# A nanobody at the surface of the zinc uptake regulator Zur

The starting design was a 112-residue nanobody set against a largely helical patch of Zur, the zinc uptake transcriptional regulator of Alphaproteobacteria. All structures and effects on binding described here came from computation, not experiment.

Target sequence: MGHAHTSTETKLAKADALCADKGLSLTPLRKRVLELLLESGGPVKAYDLLAALKPDGSAQPPTIYRALDFLTQAGLAHRVEALNAYMACVHGHGDEIAELFICENCGTVREQHAPALPDHTPEGFQISRSVLEHYGRCAQCSNA

Starting nanobody: EVQLVESGGGLVQAGGSLRLSCVASGITLRGTGMAWYRQPPGNERDWVATIDYDEKFYADSVKGRFTVSRDNAKNTLYLQMNSLEPEDTATYYCWDYRRDIWGQGTLVTVSS

Folding the sequences together gives this model.
């Protein structure tokens, strides 16, 4: 259990450390995009990021997509393919698997701690992150 | 060798239309992010349009008049420009922004 404010600051600091350890540059724009993903609480489309960053003068679509690609390759975000949207990777510990329940109707995403899975990792392969995605309808959309 | 080559520029009267092409060689454009930029005479390059995955974006100055598209079979990016205005006069460039590869540009001149 943690507070959203504390969690965002902690995750941004972790992102700085991770990028420094990997020799990657978490530029102000890249960090700002990650912050927006963390604050949204769910998947964010590139269009919405562009709108949020437009007053800043540095928010052209190629710049946003390059920032999203950087974050994804660094393991700080992933693209939810069915929604064509991005979310921050809130799972930061190597022994936890993020389990995502994605509503295809309203776009709500619920993240849970996944149970331990059987170890099928190929010998010598080093997992940096794992995600389990389920697609369907949330209770609200199913009952409305 | 990886190249982007623009074509389709030329002289056109105000109100007219042009279709620009950007043909890629040495890489495939399928599923990649591409943009059109333009450089008016004596000015900096300005963003015009972007296509990435299934999404398309346009600068306010060209919305409703320009359409970006991609033909994967021809490995070609297009910019359809309608209702052209003299202010659209520029050298137009395509950009593969993930690979950071620019074309050499094609000149569009819109006369009144």
């Amino acid at each position: 259990m943690g507070h959203a404010h504390t969690s965002t600051e902690t995750k941004l600091a972790k992102a700085d450390a991770l990028c420094a350890d990997k020799g990657l540059s978490l530029t102000p724009l890249r960090k700002r995009v990650l912050e927006l993903l963390l604050e949204s609480g769910g998947p964010v489309k590139a269009y919405d990021l562009l709108a949020a960053l437009k007053p800043d003068g540095s928010a052209q679509p190629p710049t946003i997509y390059r920032a999203l690609d950087f974050l994804t390759q660094a393991g700080l975000a992933h693209r939810v393919e069915a929604l064509n949207a991005y979310m921050a990777c809130v799972h930061g510990h190597g022994d936890e698997i993020a389990e995502l329940f994605i509503c295809e109707n309203c776009g709500t995403v619920r993240e849970q701690h996944a149970p331990a899975l059987p170890d099928h990792t190929p010998e010598g392969f080093q997992i940096s992150r794992s995600v389990l995605e389920h697609y369907g309808r949330c209770a609200q959309c199913s009952n409305a | 060798e990886v190249q982007l080559v623009e074509s389709g520029g030329g002289l056109v009267q105000a109100g007219g239309s042009l279709r620009l092409s950007c043909v890629a060689s040495g890489i495939t454009l399928r599923g990649t992010g591409m943009a059109w930029y333009r450089q008016p005479p004596g000015n900096e390059r300005d963003w015009v349009a972007t296509i990435d995955y299934d999404e398309k974006f346009y600068a306010d100055s060209v919305k409703g008049r320009f359409t970006v598209s991609r033909d994967n079979a021809k490995n070609t990016l297009y910019l359809q420009m309608n209702s052209l205005e003299p202010e659209d006069t520029a050298t137009y460039y395509c950009w593969d922004y993930r690979r950071d590869i620019w074309g050499q540009g094609t000149l569009v001149t819109v006369s009144s």

Residues are numbered sequentially along each chain, not by an antibody scheme. In the binder's framework, Tyr37 hydrogen-bonded to target Gln60, and Trp47 lay against Gln60, Pro61 and Pro62. The CDR2 loop spread across target Tyr47, Leu50, Pro61 and Tyr65 and reached Arg79 on a nearby strand. The CDR3 loop followed one target helix, meeting Pro62, Tyr65, Arg66 and Asp69. Each variant was made from, and compared with, the best design so far, called the working design.

## CDR2 and the surface around target Tyr65

Phe57Thr replaced a CDR2 ring that rested on target Tyr47, Leu50, Pro61 and Tyr65. With this mutation, the binder's predicted hold on the target loosened. Threonine reached only Tyr47, and binder Glu55 lost its hydrogen bond to target Tyr65. The short side chain probably could not span this hydrophobic patch, and the starting design was retained.

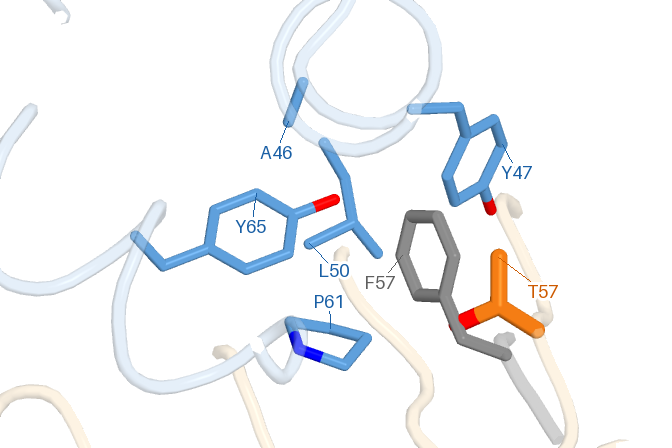
Phe57Thr, with the old side chain in gray, the new one in orange, and target Ala46, Tyr47, Leu50, Pro61 and Tyr65 in blue. These views use one predicted model apiece and draw its polar contacts as dashes; some don't hold up in repeat predictions, and the text doesn't count them.

Asp52Glu lengthened an acidic CDR2 residue that lay against target Tyr65. After the mutation, the computed affinity was higher, and the variant became the working design. Glutamate touched the same tyrosine, so the contacts did not explain the gain, although the extra methylene may have let the carboxylate settle more comfortably.

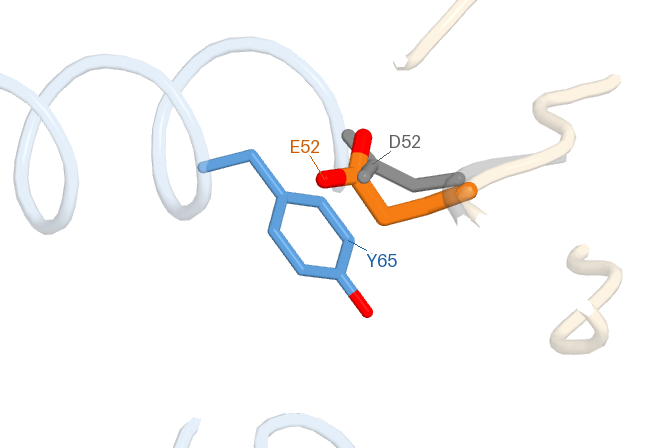
Asp52Glu beside target Tyr65.

The next variant combined Tyr53Arg and Phe57Met in CDR2 with Tyr97Phe in CDR3. Binder Tyr53 had leaned on and hydrogen-bonded to target Arg79, while Phe57 had covered the hydrophobic patch. Binder Tyr97 had lain on target Pro62, Tyr65 and Arg66, with a backbone hydrogen bond to Arg66. The binder ended up binding better in the model, and all three mutations were carried forward.

Arg53 stayed against target Arg79 despite their like charges. Met57 touched target Ala46, Tyr47, Pro61 and Tyr65, suggesting that a long, flexible hydrophobic chain could cover what threonine could not. Phe97 kept the backbone bond and its contacts with Pro62 and Tyr65, and in later models it touched Arg66 too. Binder Thr50 and Glu55 gained contacts with target Tyr65 and Asn84, respectively. The improvement could not be assigned to any one mutation.

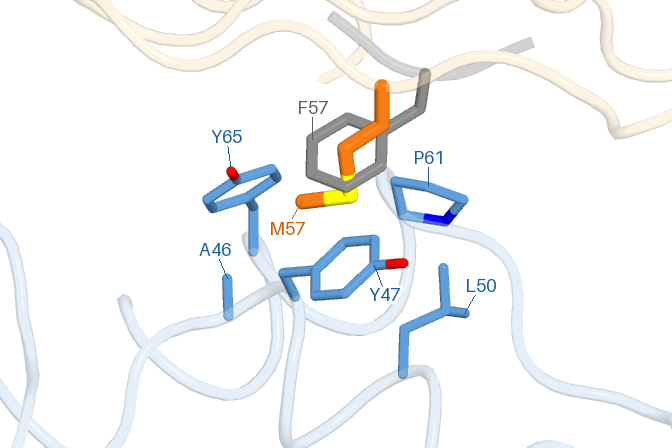
Phe57Met among target Ala46, Tyr47, Leu50, Pro61 and Tyr65.

Glu55Asp shortened the CDR2 residue that now rested on target Asn84 and hydrogen-bonded to it. For this variant, binding was predicted to persist essentially unchanged. Aspartate kept the hydrogen bond without the packing, which therefore seemed to matter little. The working design kept Glu55.

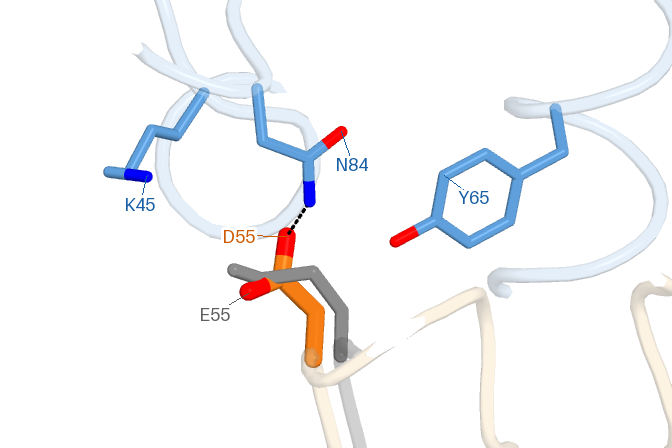
Glu55Asp with target Lys45, Tyr65 and Asn84.

Glu52His put an imidazole ring in place of the glutamate lying against target Tyr65. Set against the working design, its modelled affinity came out about even. Histidine still touched Tyr65 and added a hydrogen bond to target Asp69, while binder Tyr37 and Trp47 gained contact with target Pro62. However, binder Glu55 let go of Asn84, and binder Arg98 lost its packing against Asp69. Gains and losses may have cancelled, and Glu52 stayed.

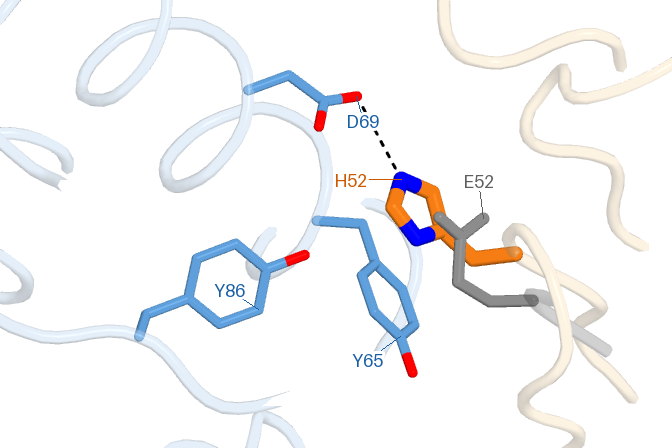
Glu52His with target Tyr65, Asp69 and Tyr86.

## CDR3 along the target helix

Arg98Tyr changed a CDR3 residue that lay against target Asp69 and formed a salt bridge with it. With this mutation, the predicted hold on the target tightened, and the variant became the working design. The tyrosine touched both Tyr65 and Asp69. Elsewhere, binder Tyr37 and Trp47 closed onto target Pro62, and binder Glu52 formed a salt bridge with target Arg79. The broader packing and new ion pair plausibly outweighed the salt bridge given up.

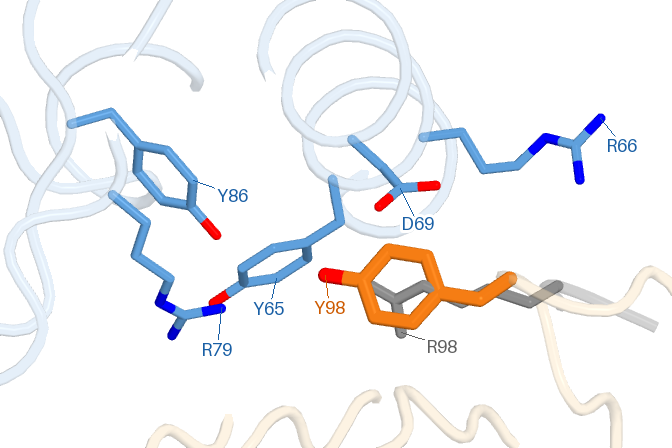
Arg98Tyr with target Tyr65, Arg66, Asp69, Arg79 and Tyr86.

Phe97Asp, Tyr98Met and Asp100Lys were made together in CDR3. Phe97 had covered target Pro62, Tyr65 and Arg66, Tyr98 had met Tyr65 and Asp69, and Asp100 had only grazed Arg66. After these mutations, the expected affinity was far lower, and the variant was dropped. It could not be placed reliably on the target, so its contacts were unknown. Removing two neighbouring rings and putting a charge on a packing surface offered a likely explanation, though the effects were not separated.

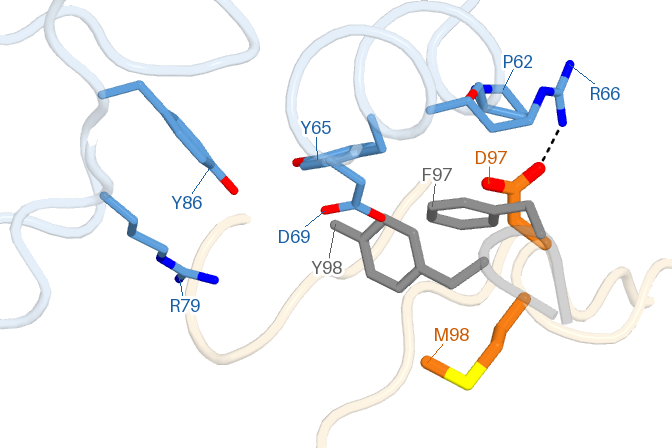
Phe97Asp and Tyr98Met with target Pro62, Tyr65, Arg66, Asp69, Arg79 and Tyr86.

Another variant joined Met57Trp, at the patch around target Tyr47, to Phe97Asp and Tyr98Asn on the helix. All three original residues had touched target Tyr65. This binder ended up binding far worse in the prediction and was not kept. No dependable binding geometry emerged. The recurrence of Asp97 cast suspicion on it, but the bulky tryptophan or the loss of Tyr98 could also have contributed.

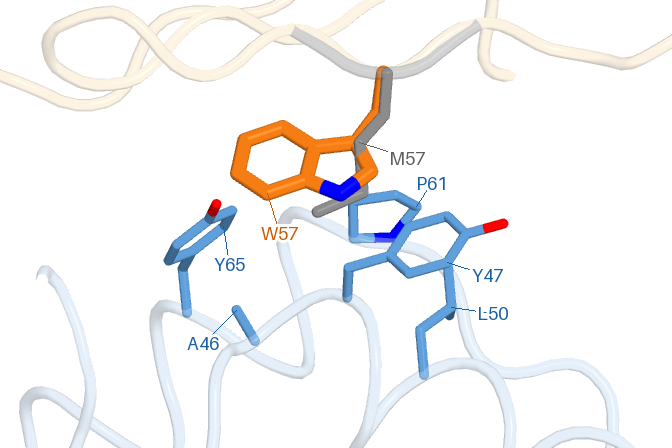
Met57Trp laid onto the earlier design's pose, with target Ala46, Tyr47, Leu50, Pro61 and Tyr65.

Trp95Ser, Phe97Gln and Asp100Trp redistributed the aromatic residues of CDR3. Trp95 and Phe97 had both rested on target Pro62 and Arg66, whereas Asp100 had scarcely reached Arg66. For this variant, predicted binding deteriorated sharply, and the working design stood. The binder's position became uncertain. A new ring at the margin apparently could not make up for two removed from the helix face.

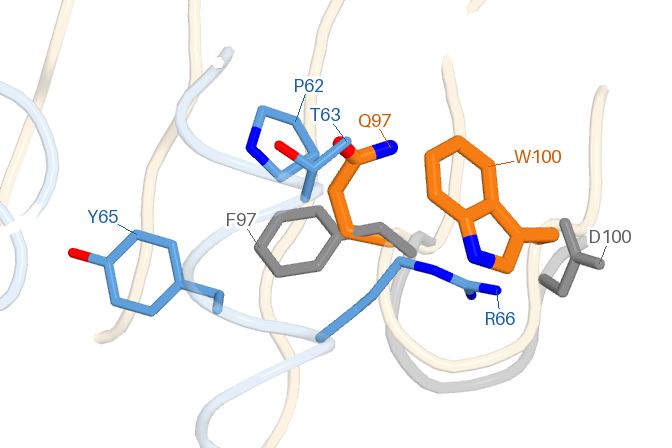
Phe97Gln and Asp100Trp superimposed on the earlier pose, with target Pro62, Thr63, Tyr65 and Arg66.

## The loops facing target Arg79, Pro62 and Asn84

Glu52His was tried again, now that the glutamate both touched target Tyr65 and paired with Arg79. Its computed affinity came out behind that of the working design, so Glu52 remained. Histidine kept only the Tyr65 contact, and binder Trp95 lost its contact with target Arg66. The mutation that had been neutral earlier probably cost more here because it removed a salt bridge and brought no hydrogen bond to Asp69 in return.

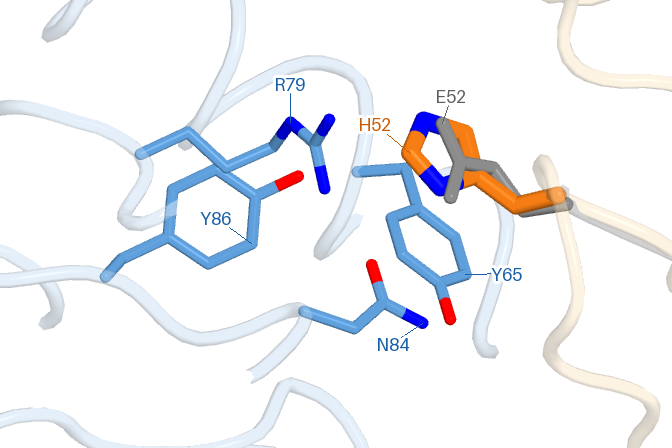
Glu52His with target Tyr65, Arg79, Asn84 and Tyr86.

Ala35Ile, Glu52Ile and Phe97Tyr altered all three loops. Ala35 in CDR1 had just brushed target Pro62, Glu52 had met Tyr65 and Arg79, and Phe97 had lain on the helix. With these mutations, the modelled hold loosened greatly, and none was kept. No trustworthy complex was obtained. Tyrosine had been accommodated at position 97 in the starting design, so crowding at position 35 or loss of the acid at 52 seemed the likelier cause, although neither was isolated.

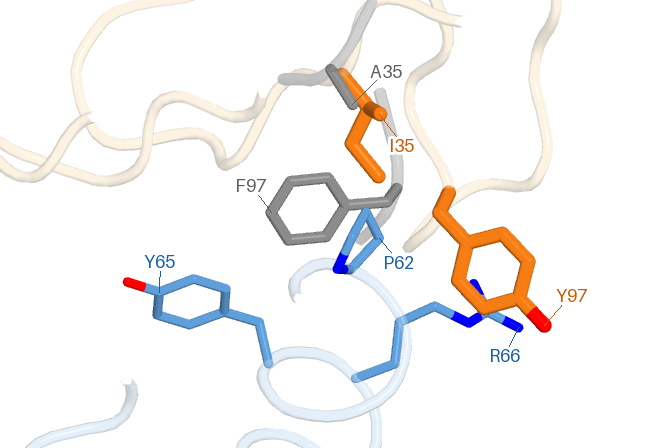
Phe97Tyr and Ala35Ile laid onto the earlier pose, with target Pro62, Tyr65 and Arg66.

Phe97Val, made alone, put a small branched side chain in place of the ring on target Pro62, Tyr65 and Arg66. After this mutation, the predicted affinity was far lower. Valine preserved the backbone hydrogen bond and the contacts with Pro62 and Arg66, but no longer reached Tyr65. Hydrophobic character alone thus appeared insufficient without the reach of a ring, and Phe97 was retained.

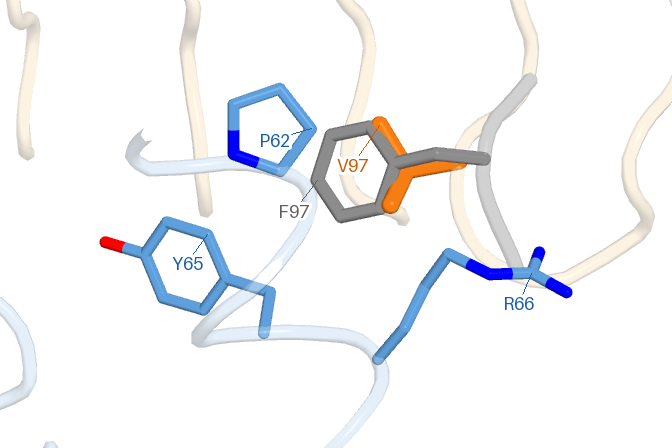
Phe97Val against target Pro62, Tyr65 and Arg66.

Glu55Tyr replaced the CDR2 hydrogen-bond partner of target Asn84. In the model, the binder ended up binding about as well as before, and the mutation was not adopted. Tyrosine made only glancing contact with target Tyr65 and Asn84. Together with Glu55Asp, this suggested that position 55 contributed little in these designs.

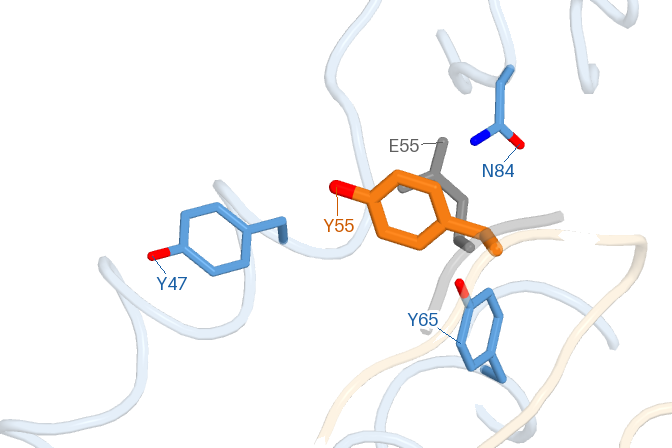
Glu55Tyr with target Tyr47, Tyr65 and Asn84.

Ala35Tyr enlarged the CDR1 residue that lightly touched target Pro62. For this variant, computed binding deteriorated greatly, and Ala35 stayed. The binder could not be positioned with confidence. Alanine probably occupied a space too tight for a ring, which would also fit the result for the variant containing Ile35.

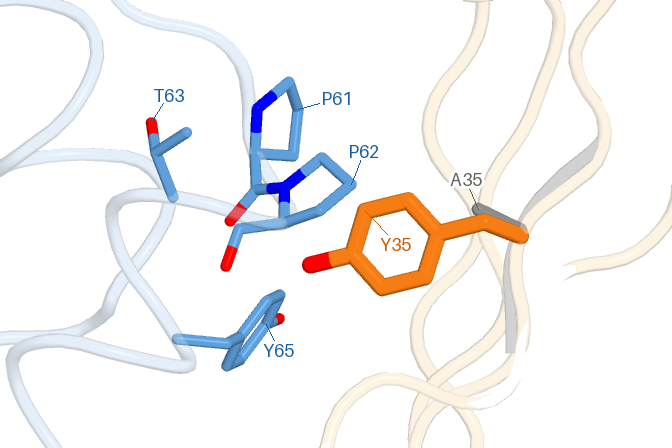
Ala35Tyr superimposed on the earlier pose, with target Pro61, Pro62, Thr63 and Tyr65.

## The charged edge around target Asp69

Glu52His, Arg53Tyr and Tyr98Asn were introduced together. Binder Glu52 had paired with target Arg79, Arg53 had sat beside Arg79 while forming a salt bridge with target Glu81, and Tyr98 had covered Tyr65 and Asp69. The predicted affinity came out about even with that of the working design, which was kept. His52 touched Tyr65 and Asp69, both His52 and Asn98 hydrogen-bonded to Asp69, and Tyr53 lay on Arg79. The new hydrogen bonds and relief from like-charge repulsion may have offset the lost salt bridges and ring contacts.

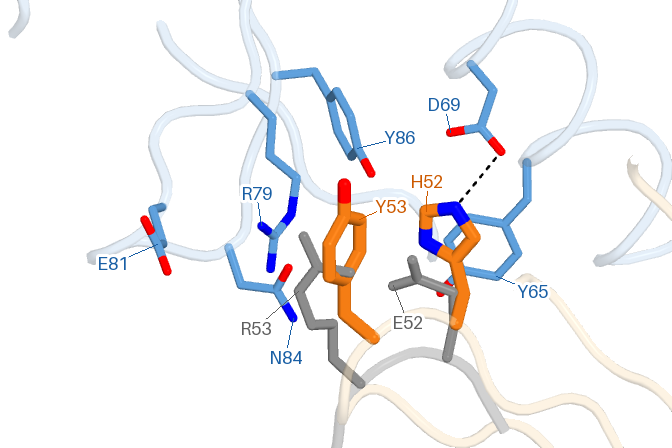
Glu52His and Arg53Tyr with target Tyr65, Asp69, Arg79, Glu81, Asn84 and Tyr86.

Tyr98Trp enlarged the CDR3 ring lying on target Tyr65 and Asp69. With this mutation, the expected hold on the target loosened greatly, and Tyr98 was retained. Tryptophan touched the same two residues, while binder Met57 lost contact with target Ala46. So small a change hardly explained so large a drop, though the bulkier indole may have shifted the way the binder sat.

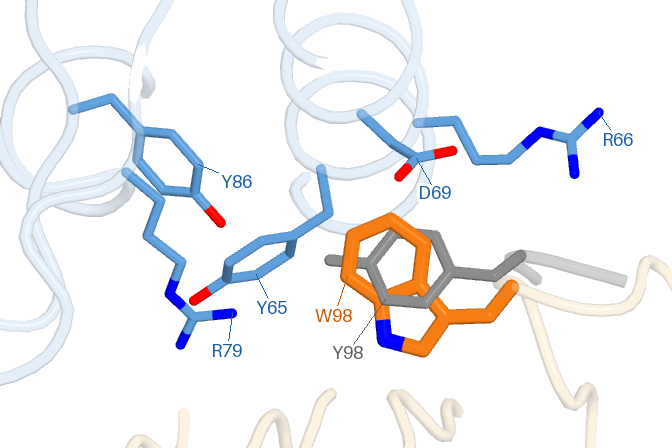
Tyr98Trp with target Tyr65, Arg66, Asp69, Arg79 and Tyr86.

## The interface as a whole

The best design carried Asp52Glu, Tyr53Arg, Phe57Met, Tyr97Phe and Arg98Tyr. It was predicted to bind far better than the starting nanobody, with moderate confidence in the modelled interface.

Final nanobody: EVQLVESGGGLVQAGGSLRLSCVASGITLRGTGMAWYRQPPGNERDWVATIERDEKMYADSVKGRFTVSRDNAKNTLYLQMNSLEPEDTATYYCWDFYRDIWGQGTLVTVSS

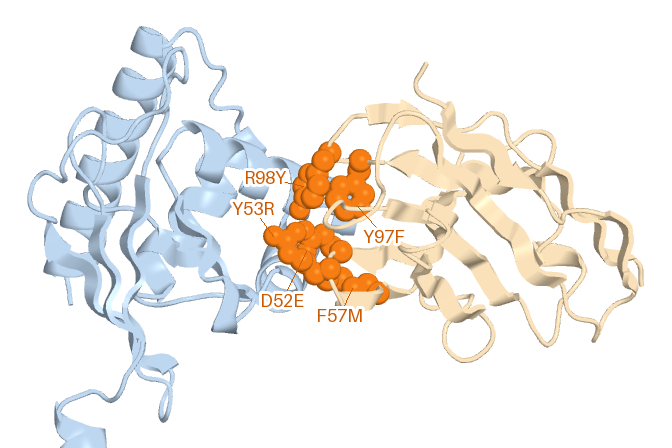
The final complex, with the target in pale blue, the binder in pale orange and the side chains that differ from the start as orange spheres.

The predictions favored a binder that enclosed target Pro61, Pro62 and Tyr65 in well-fitted hydrophobic and aromatic side chains. Binder Tyr37, Trp47, Thr50 and Trp95 supplied part of this cover. Position 97 did best with a ring that reached Tyr65, and position 57 with phenylalanine or methionine spanning the patch around target Tyr47. Position 98 favored tyrosine over arginine or tryptophan, although asparagine served in one combination. At the polar edge, glutamate was preferred at binder position 52 once it could pair with target Arg79, position 53 accommodated arginine or tyrosine, and position 55 was tolerant.

The changes to avoid, by the same predictions, were bulk at position 35, a short side chain at 57, tryptophan at 98, and loss of the ring at 97, which accompanied a large fall in computed binding every time it was tried.